The binder, a nanobody, covered a surface made mostly of β-strands on the TRAM domain of RimO, the ribosomal protein uS12 methylthiotransferase of Desulfosudis oleivorans. This surface combined a hydrophobic patch of leucine, phenylalanine and cysteine with a stretch of small, largely polar residues and several acidic side chains.

Target sequence: AKRVGSREPVLVEEKAEDGLFFGRAWFQAPEVDGDVCFSGAGDYAPGDRVSVRITGASAYDLTGEAQ

Starting nanobody sequence: EVKLVESGGGLVQPGGSLRLSCAASGRGFSIIFDGWYRQTPGKQRDLVAGIDISGTTKYGDSVKGRFTISRDNTKNTVYLQMNSLKPEDTAVYYCAAVVRLFDIGRMELYWGQGTQVTVSS

Structure prediction before any mutation:
């Protein structure tokens, strides 16, 4: 809940589909093994860093929208 | 392992309504994101609507205000209510789910087989 609504830098790891991407926020610790699933109109590629507004969270994962 | 099944497509007149359903079944996963995509022949699948784990929704520009995505947690089912349908909404509609698979610890994207929606006079 605290992270929902925040804007976080996300390292893109995969384009899952047009407009849908997986990545990791820098603060996600290696021991947590979580990811970010985010949407956006941009043409992002693995290795890009994208500002993502966090819209949801579970025990391990975050969801968001690219800004 | 994860299976998505769409239903509710069909033929409808312009201005009409349809409600699509997508039921997820299987074990060993949690759903991170549900979405509806559509595809016409010769084109890429386009995002129509999505809903995340907190219930936050998003819509493609061409459907905003006309379509509503919702989810019934008790049935593990996501819905797309489609109102004020237009001929340009004619497409195969696919449900999609991003899941976390517990056994491999990864996110994966799964697709249904698609359901045809045809809007014509």
């Amino acid at each position: 809940a605290k992270r929902v609504g925040s804007r976080e830098p996300v390292l893109v790891e995969e384009k899952a589909e047009d407009g849908l991407f997986f990545g990791r926020a820098w603060f996600q610790a290696p021991e947590v093994d979580g990811d970010v699933c985010f949407s956006g109109a941009g043409d992002y590629a693995p290795g890009d860093r994208v500002s993502v507004r966090i819209t949801g969270a579970s025990a391990y994962d975050l969801t968001g929208e690219a800004q | 392992e994860v299976k998505l099944v769409e239903s509710g497509g069909g033929l409808v007149q312009p201005g009409g309504s349809l409600r699509l359903s997508c039921a997820a079944s299987g074990r060993g996963f949690s759903i991170i994101f549900d979405g509806w995509y559509r595809q016409t022949p010769g084109k890429q699948r386009d995002l129509v609507a999505g809903i995340d784990i907190s219930g936050t929704t998003k819509y493609g520009d061409s459907v905003k205000g006309r379509f509503t995505i919702s989810r019934d947690n008790t049935k593990n089912t996501v819905y797309l209510q489609m109102n004020s349908l237009k001929p340009e909404d004619t497409a195969v509609y696919y449900c999609a789910a991003v899941v976390r698979l517990f056994d491999i610890g990864r996110m994966e994207l799964y697709w249904g087989q698609g359901t045809q929606v045809t809007v014509s006079s």

All structures and outcomes here were computed, and none was confirmed by experiment. Residues are numbered sequentially along each chain, without an antibody numbering scheme, and every substitution was in the binder.

At the start, binder F33 in CDR1 and V98, M107 and L109 in CDR3 covered the patch formed by target L20, F22 and C37. Binder R100 paired with target D35 and D61, while CDR2 lay along target T55 to S58 and T63.

## Variant 1: F33M, R100M, R106K, M107I

According to the prediction, F33M in CDR1 with R100M, R106K and M107I in CDR3 made the binder far worse at holding the target. In the parent sequence, F33 had rested on target L20, R100 had formed two salt bridges, and M107 had spanned target F22, D35, V36, C37 and D61. R106 had only grazed target E14. The variant could not be placed reliably, so its contacts were unknown. Removing a positive charge from between two aspartates was a plausible cost, though it was not tested alone.

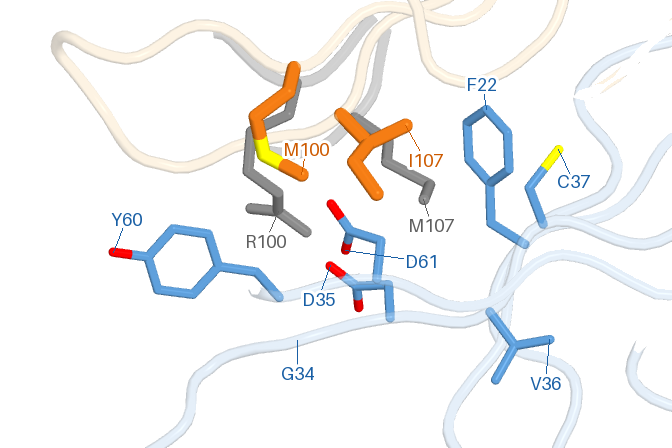
M107I and R100M are overlaid on the parent pose near target F22, D35 and D61, with old side chains gray, new ones orange and target residues blue. The close-ups each come from a single predicted structure, whose polar contacts are dashed; a bond that most other predictions lack is treated as absent in the text.

## Variant 2: D34N, R100K

Predicted affinity for the D34N and R100K variant went up. In CDR3, K100 kept both salt bridges, packed against target D61 and added a hydrogen bond to the backbone of target D33. Position 34 in CDR1 made no lasting contact before or after. Lysine may have fitted the acidic site better, or removing a negative charge may have suited an acidic target. Both substitutions entered the parent sequence.

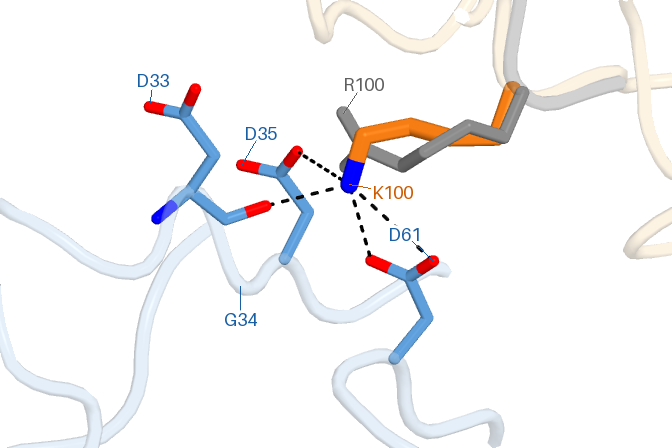
R100K is shown with target D33, G34, D35 and D61.

## Variant 3: S54H

After S54H in CDR2, the binder was expected to bind more loosely. Serine had hydrogen-bonded to the backbone of target A57, whereas histidine lay against target V4 and G56. Binder K100 also lost its bond to the target D33 backbone. The ring's new contacts apparently did not compensate, suggesting that a small residue suited a position so close to the target's main chain.

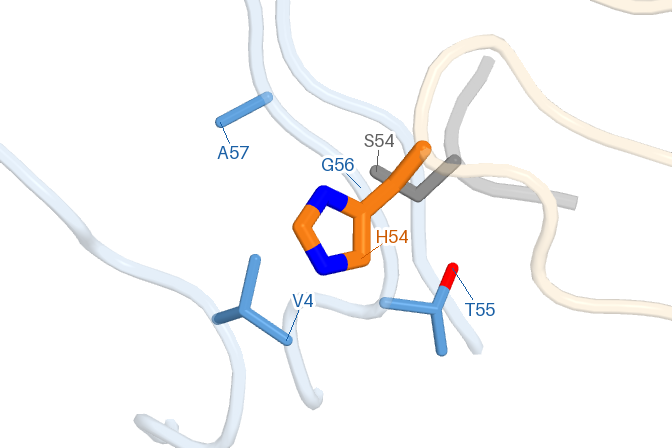
S54H is shown beside target V4, T55, G56 and A57.

## Variant 4: D52N, I53G, G105K, E108P

The prediction was that D52N and I53G in CDR2, with G105K and E108P in CDR3, left the binder much less able to hold the target. D52 had hydrogen-bonded to target T55 and T63, and I53 had covered target A57, S58 and T63. The two CDR3 residues had made only glancing contacts. No dependable arrangement emerged for the variant. Glycine's lack of a side chain could have undermined CDR2 packing, but proline could equally have distorted CDR3.

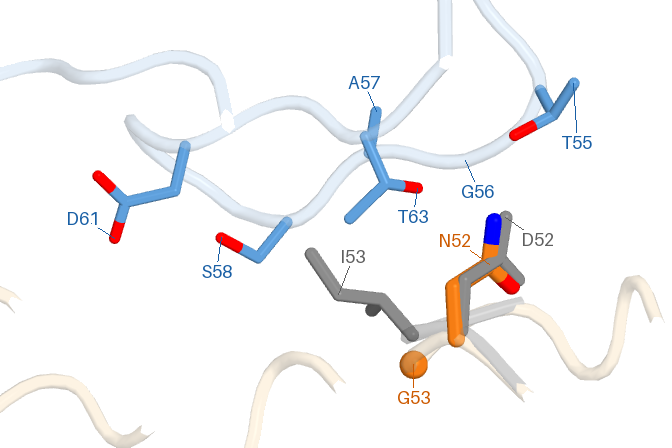
D52N and I53G are superimposed on the parent pose near target T55, A57, S58 and T63.

## Variant 5: F33L

With F33L in CDR1, predicted affinity rose. Phenylalanine had packed against target L20, while leucine only brushed target L20 and C37, and binder K100 lost its hydrogen bond to the target D33 backbone. These contacts did not explain the gain, although a smaller hydrophobic side chain may have let its neighbours settle better. L33 was carried forward.

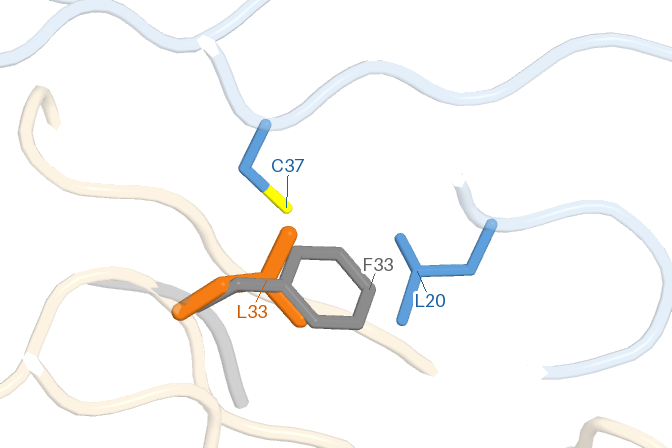
F33L is shown next to target L20 and C37.

## Variant 6: I32Y, L33I, I53M, K100N

After I32Y, L33I, I53M and K100N, spread over all three CDRs, the binder was predicted to bind far more loosely. I32, I53 and K100 had all touched target D61, with K100 also supplying both salt bridges, while L33 had sat lightly on the hydrophobic patch. The variant's position on the target was uncertain. Changing three neighbours of one aspartate, including its charge partner, may have been too disruptive.

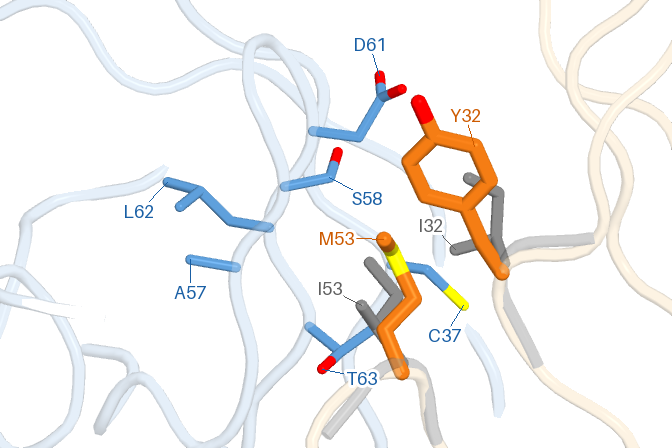
I32Y and I53M are overlaid on the parent pose near target C37, S58, D61 and T63.

## Variant 7: L109F

According to the prediction, L109F in CDR3 weakened the binder's hold on the target. Leucine had rested on target A16, and the phenylalanine ring lay against target E17 and L20 instead. Binder K100 regained its bond to the target D33 backbone but stopped packing against target D61. The larger ring seemed unable to take leucine's place beside the alanine.

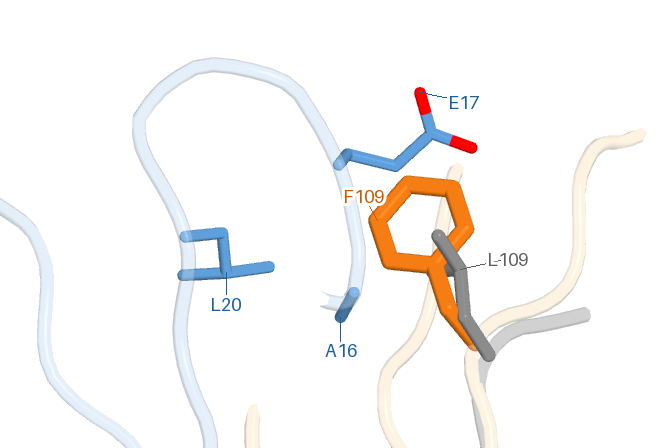
L109F is shown with target A16, E17 and L20.

## Variant 8: N34D, T57L, K100R, M107R

Predicted affinity for the variant carrying N34D, T57L, K100R and M107R went down. Binder positions 34 and 57 had no stable contacts either way, and R100 kept both salt bridges while touching target Y60 and D61. R107 stayed against target F22 and D35, formed a salt bridge with target E13 and hydrogen-bonded to the backbone of target G23 and V36. It gave up methionine's packing against target V36, C37 and D61. Burying a charge at the hydrophobic patch may have cost more than the polar bonds returned, but this variant also undid both substitutions of variant 2.

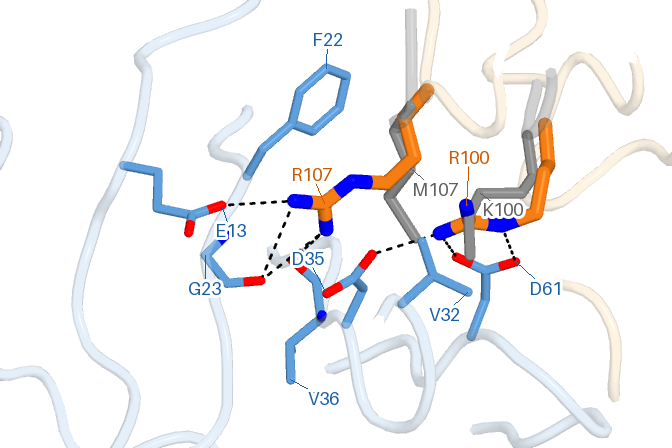
M107R and K100R are shown among target E13, F22, G23, D35, V36 and D61.

## Variant 9: D52G, I53Y

After D52G and I53Y in CDR2, modelled binding was much looser. Glycine lost the aspartate's hydrogen bonds to target T55 and T63. Tyrosine touched only target S58, where isoleucine had also reached target A57, D61 and T63. Binder S54 lost its bond to the target A57 backbone as well. The pair appeared to remove much of CDR2's contact with the target, though their separate shares were unknown.

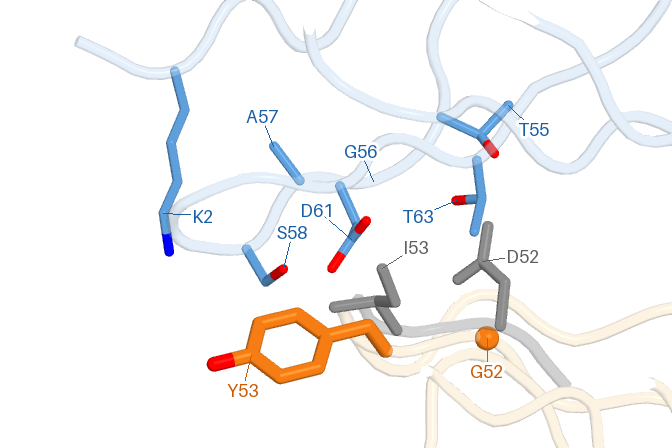
I53Y and D52G are shown with target T55, A57, S58, D61 and T63.

## Variant 10: I32R, T56Q

In the prediction, I32R in CDR1 with T56Q in CDR2 made the binder far poorer at holding the target. I32 had lain against target D61, and T56 had just reached target T55. The variant had no trustworthy placement, so no new contacts could explain the loss. Offering a positive charge near an aspartate was evidently no guarantee of a gain.

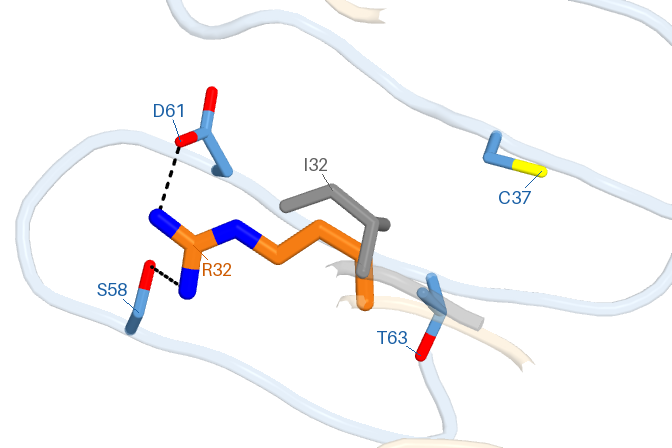
I32R is shown near target C37, S58, D61 and T63.

## Variant 11: L109V

With L109V in CDR3, predicted affinity fell sharply. Leucine's packing against target A16 gave way to faint contacts with target A16, L20 and F22. Binder M107 came away from target V36, and binder K100 exchanged its packing against target D61 for the bond to the target D33 backbone. Valine was probably too short to fill the space and support the loop. Together with L109F, this pointed to a narrow preference for leucine's size and shape.

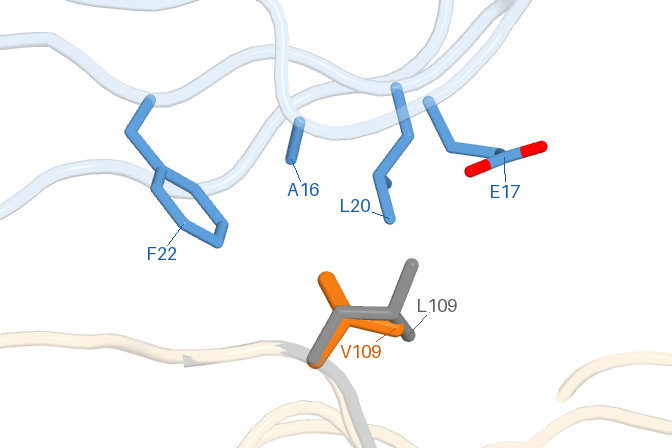
L109V is shown beside target A16, E17, L20 and F22.

## Variant 12: S54G, T56S, K58F, M107L

After S54G, T56S and K58F in CDR2 and M107L in CDR3, the binder was expected to bind more tightly. G54 gave up the bond to the target A57 backbone, but S56 settled against target T55 and hydrogen-bonded to target E65. F58 lay against target S39, to which lysine had hydrogen-bonded. L107 kept only target F22 and D35 from methionine's wider footprint.

Elsewhere, binder I32 moved from target D61 to target T63, which binder I53 left. Y37 in the binder framework gained packing against target D18 and a hydrogen bond to its backbone. The gain may have come from this broader adjustment, and no single substitution could be credited. All four joined the parent sequence.

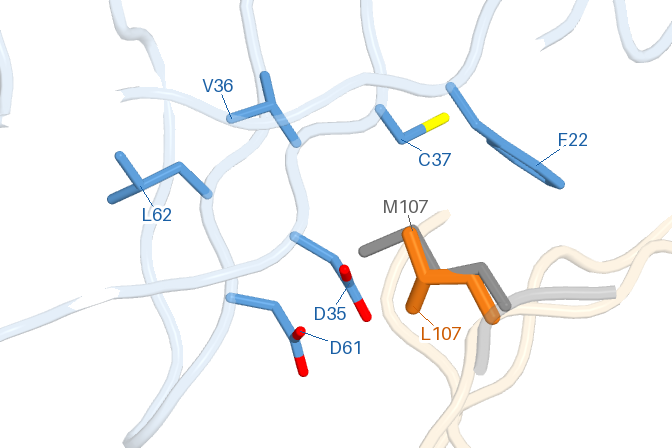
M107L is shown with target F22, D35, V36, C37 and D61.

## Variant 13: D52A, F58S, K100R, E108D

According to the prediction, D52A, F58S, K100R and E108D together greatly weakened the binder's hold. In CDR2, A52 still touched target T63 but could not hydrogen-bond to either threonine, and serine at binder position 58 lost contact with target S39. In CDR3, R100 kept the salt bridges and D108 skimmed target F22. Binder Y37 also let go of target D18. The lost CDR2 and framework contacts seemed the likeliest cause.

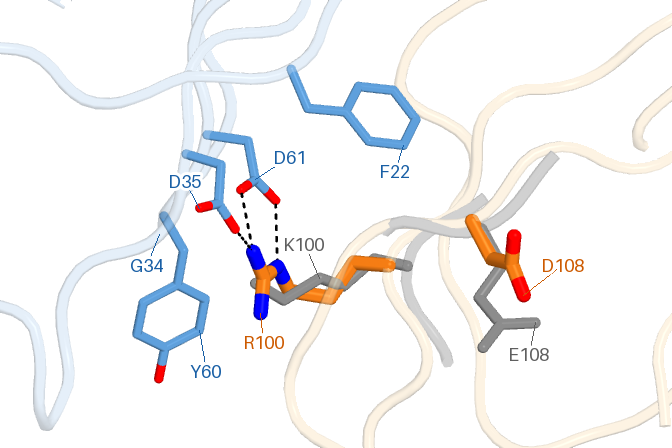
K100R and E108D are shown near target F22, D35, Y60 and D61.

## Variant 14: F58H, L107A

Predicted affinity for the F58H and L107A variant dropped steeply. In CDR2, histidine preserved the contact with target S39. In CDR3, alanine hardly reached target F22, where leucine had pressed against both it and target D35. Binder K100 lost its salt bridge to target D35 and its packing against target D61. A larger side chain at binder position 107 may therefore have both covered the patch and steadied the lysine, although an effect of F58H could not be excluded.

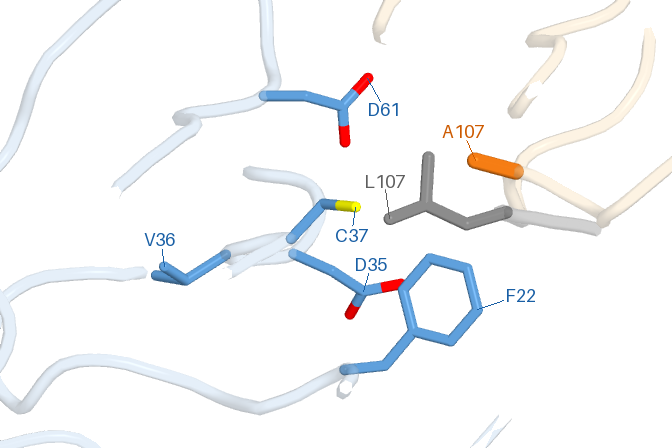
L107A is shown with target F22, D35, V36, C37 and D61.

## Variant 15: G54S, S56T, K100R, L107R

After G54S, S56T, K100R and L107R, the binder was predicted to bind less tightly. In CDR2, S54 hydrogen-bonded to the target T55 backbone, while T56 lacked serine's bond to target E65. In CDR3, R100 kept its salt bridges but no longer packed against target D61, and R107 retained leucine's contacts while adding a salt bridge to target D35. Binder V98 and L109, however, came away from target C37 and A16, respectively. As in variant 8, an added salt bridge came with lost hydrophobic contact, apparently a poor trade.

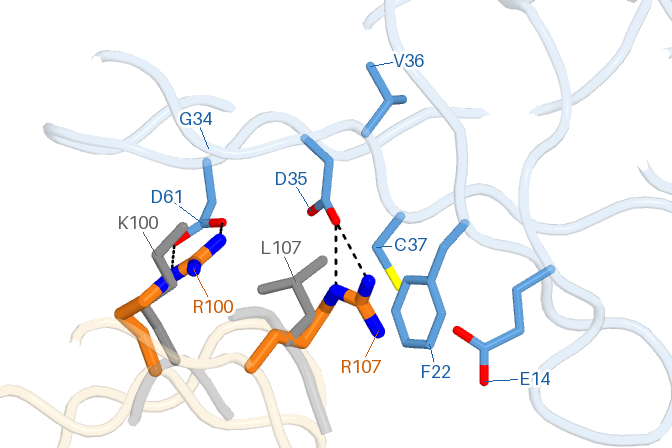
L107R and K100R are shown among target E14, F22, D35, C37 and D61.

## Variant 16: D52Y, K100N

D52Y in CDR2 with K100N in CDR3 was predicted to make the binder far worse at holding the target. Tyrosine left target T55 and T63, instead lying against target E65 and hydrogen-bonding to target S39 and the target G64 backbone. N100 lost both salt bridges and touched target S58. The binder shifted, bringing its R106 into a salt bridge with target D35 while its L33 left target L20 and its I53 left target G56 and A57. The new contacts seemingly could not replace the two polar anchors.

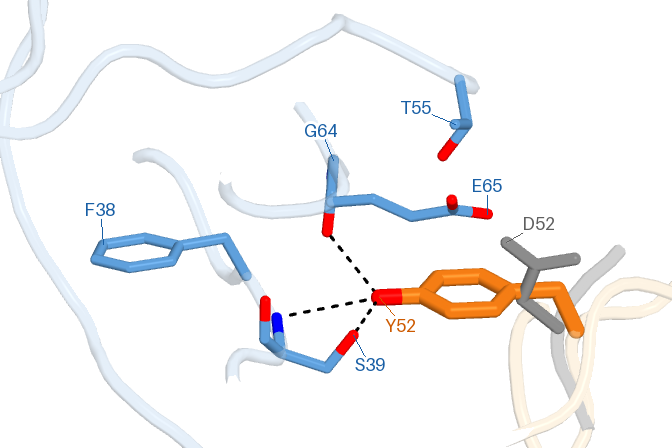
D52Y is shown with the parent binder laid onto the variant's pose, near target S39, T55, G64 and E65.

## What the predictions favored

The best design was variant 12, with predicted binding far better than that of the starting nanobody. It carried F33L, D34N, S54G, T56S, K58F, R100K and M107L.

Final sequence: EVKLVESGGGLVQPGGSLRLSCAASGRGFSIILNGWYRQTPGKQRDLVAGIDIGGSTFYGDSVKGRFTISRDNTKNTVYLQMNSLKPEDTAVYYCAAVVKLFDIGRLELYWGQGTQVTVSS

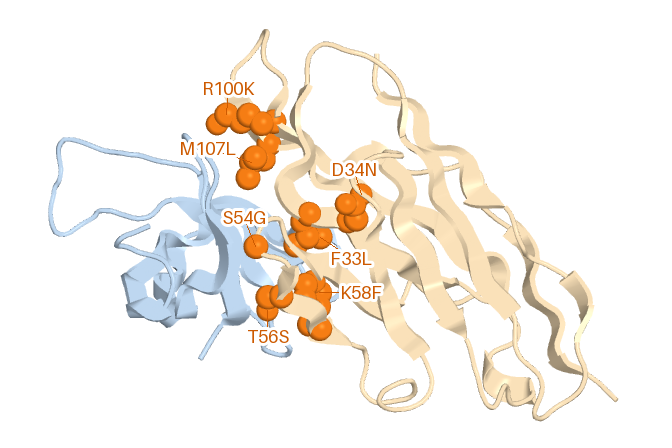
The whole final complex is shown with the target pale blue, the binder pale orange and side chains that differ from the start as orange spheres.

The predictions favored medium-sized aliphatic side chains over target A16, L20, F22 and C37, supplied by binder L33, V98, L107 and L109. Single substitutions supported leucine over phenylalanine at positions 33 and 109, and over valine at 109.

Two polar anchors flanked this patch: binder K100, paired with target D35 and D61, and binder D52, hydrogen-bonded to target T55 and T63. Every variant that replaced either fared worse, though always alongside other substitutions. The favored design also had isoleucine at binder positions 32 and 53, small residues at 54 and 56, and phenylalanine at 58 against target S39. Its framework residues Y37, L47 and W111 covered target E17 and D18.

The predictions argued against histidine at binder position 54 and, on evidence from combined substitutions only, against alanine or arginine at 107 and larger side chains at 32 and 53. Extra salt bridges and hydrogen bonds did not improve predicted binding when hydrophobic packing or the two anchors were lost with them.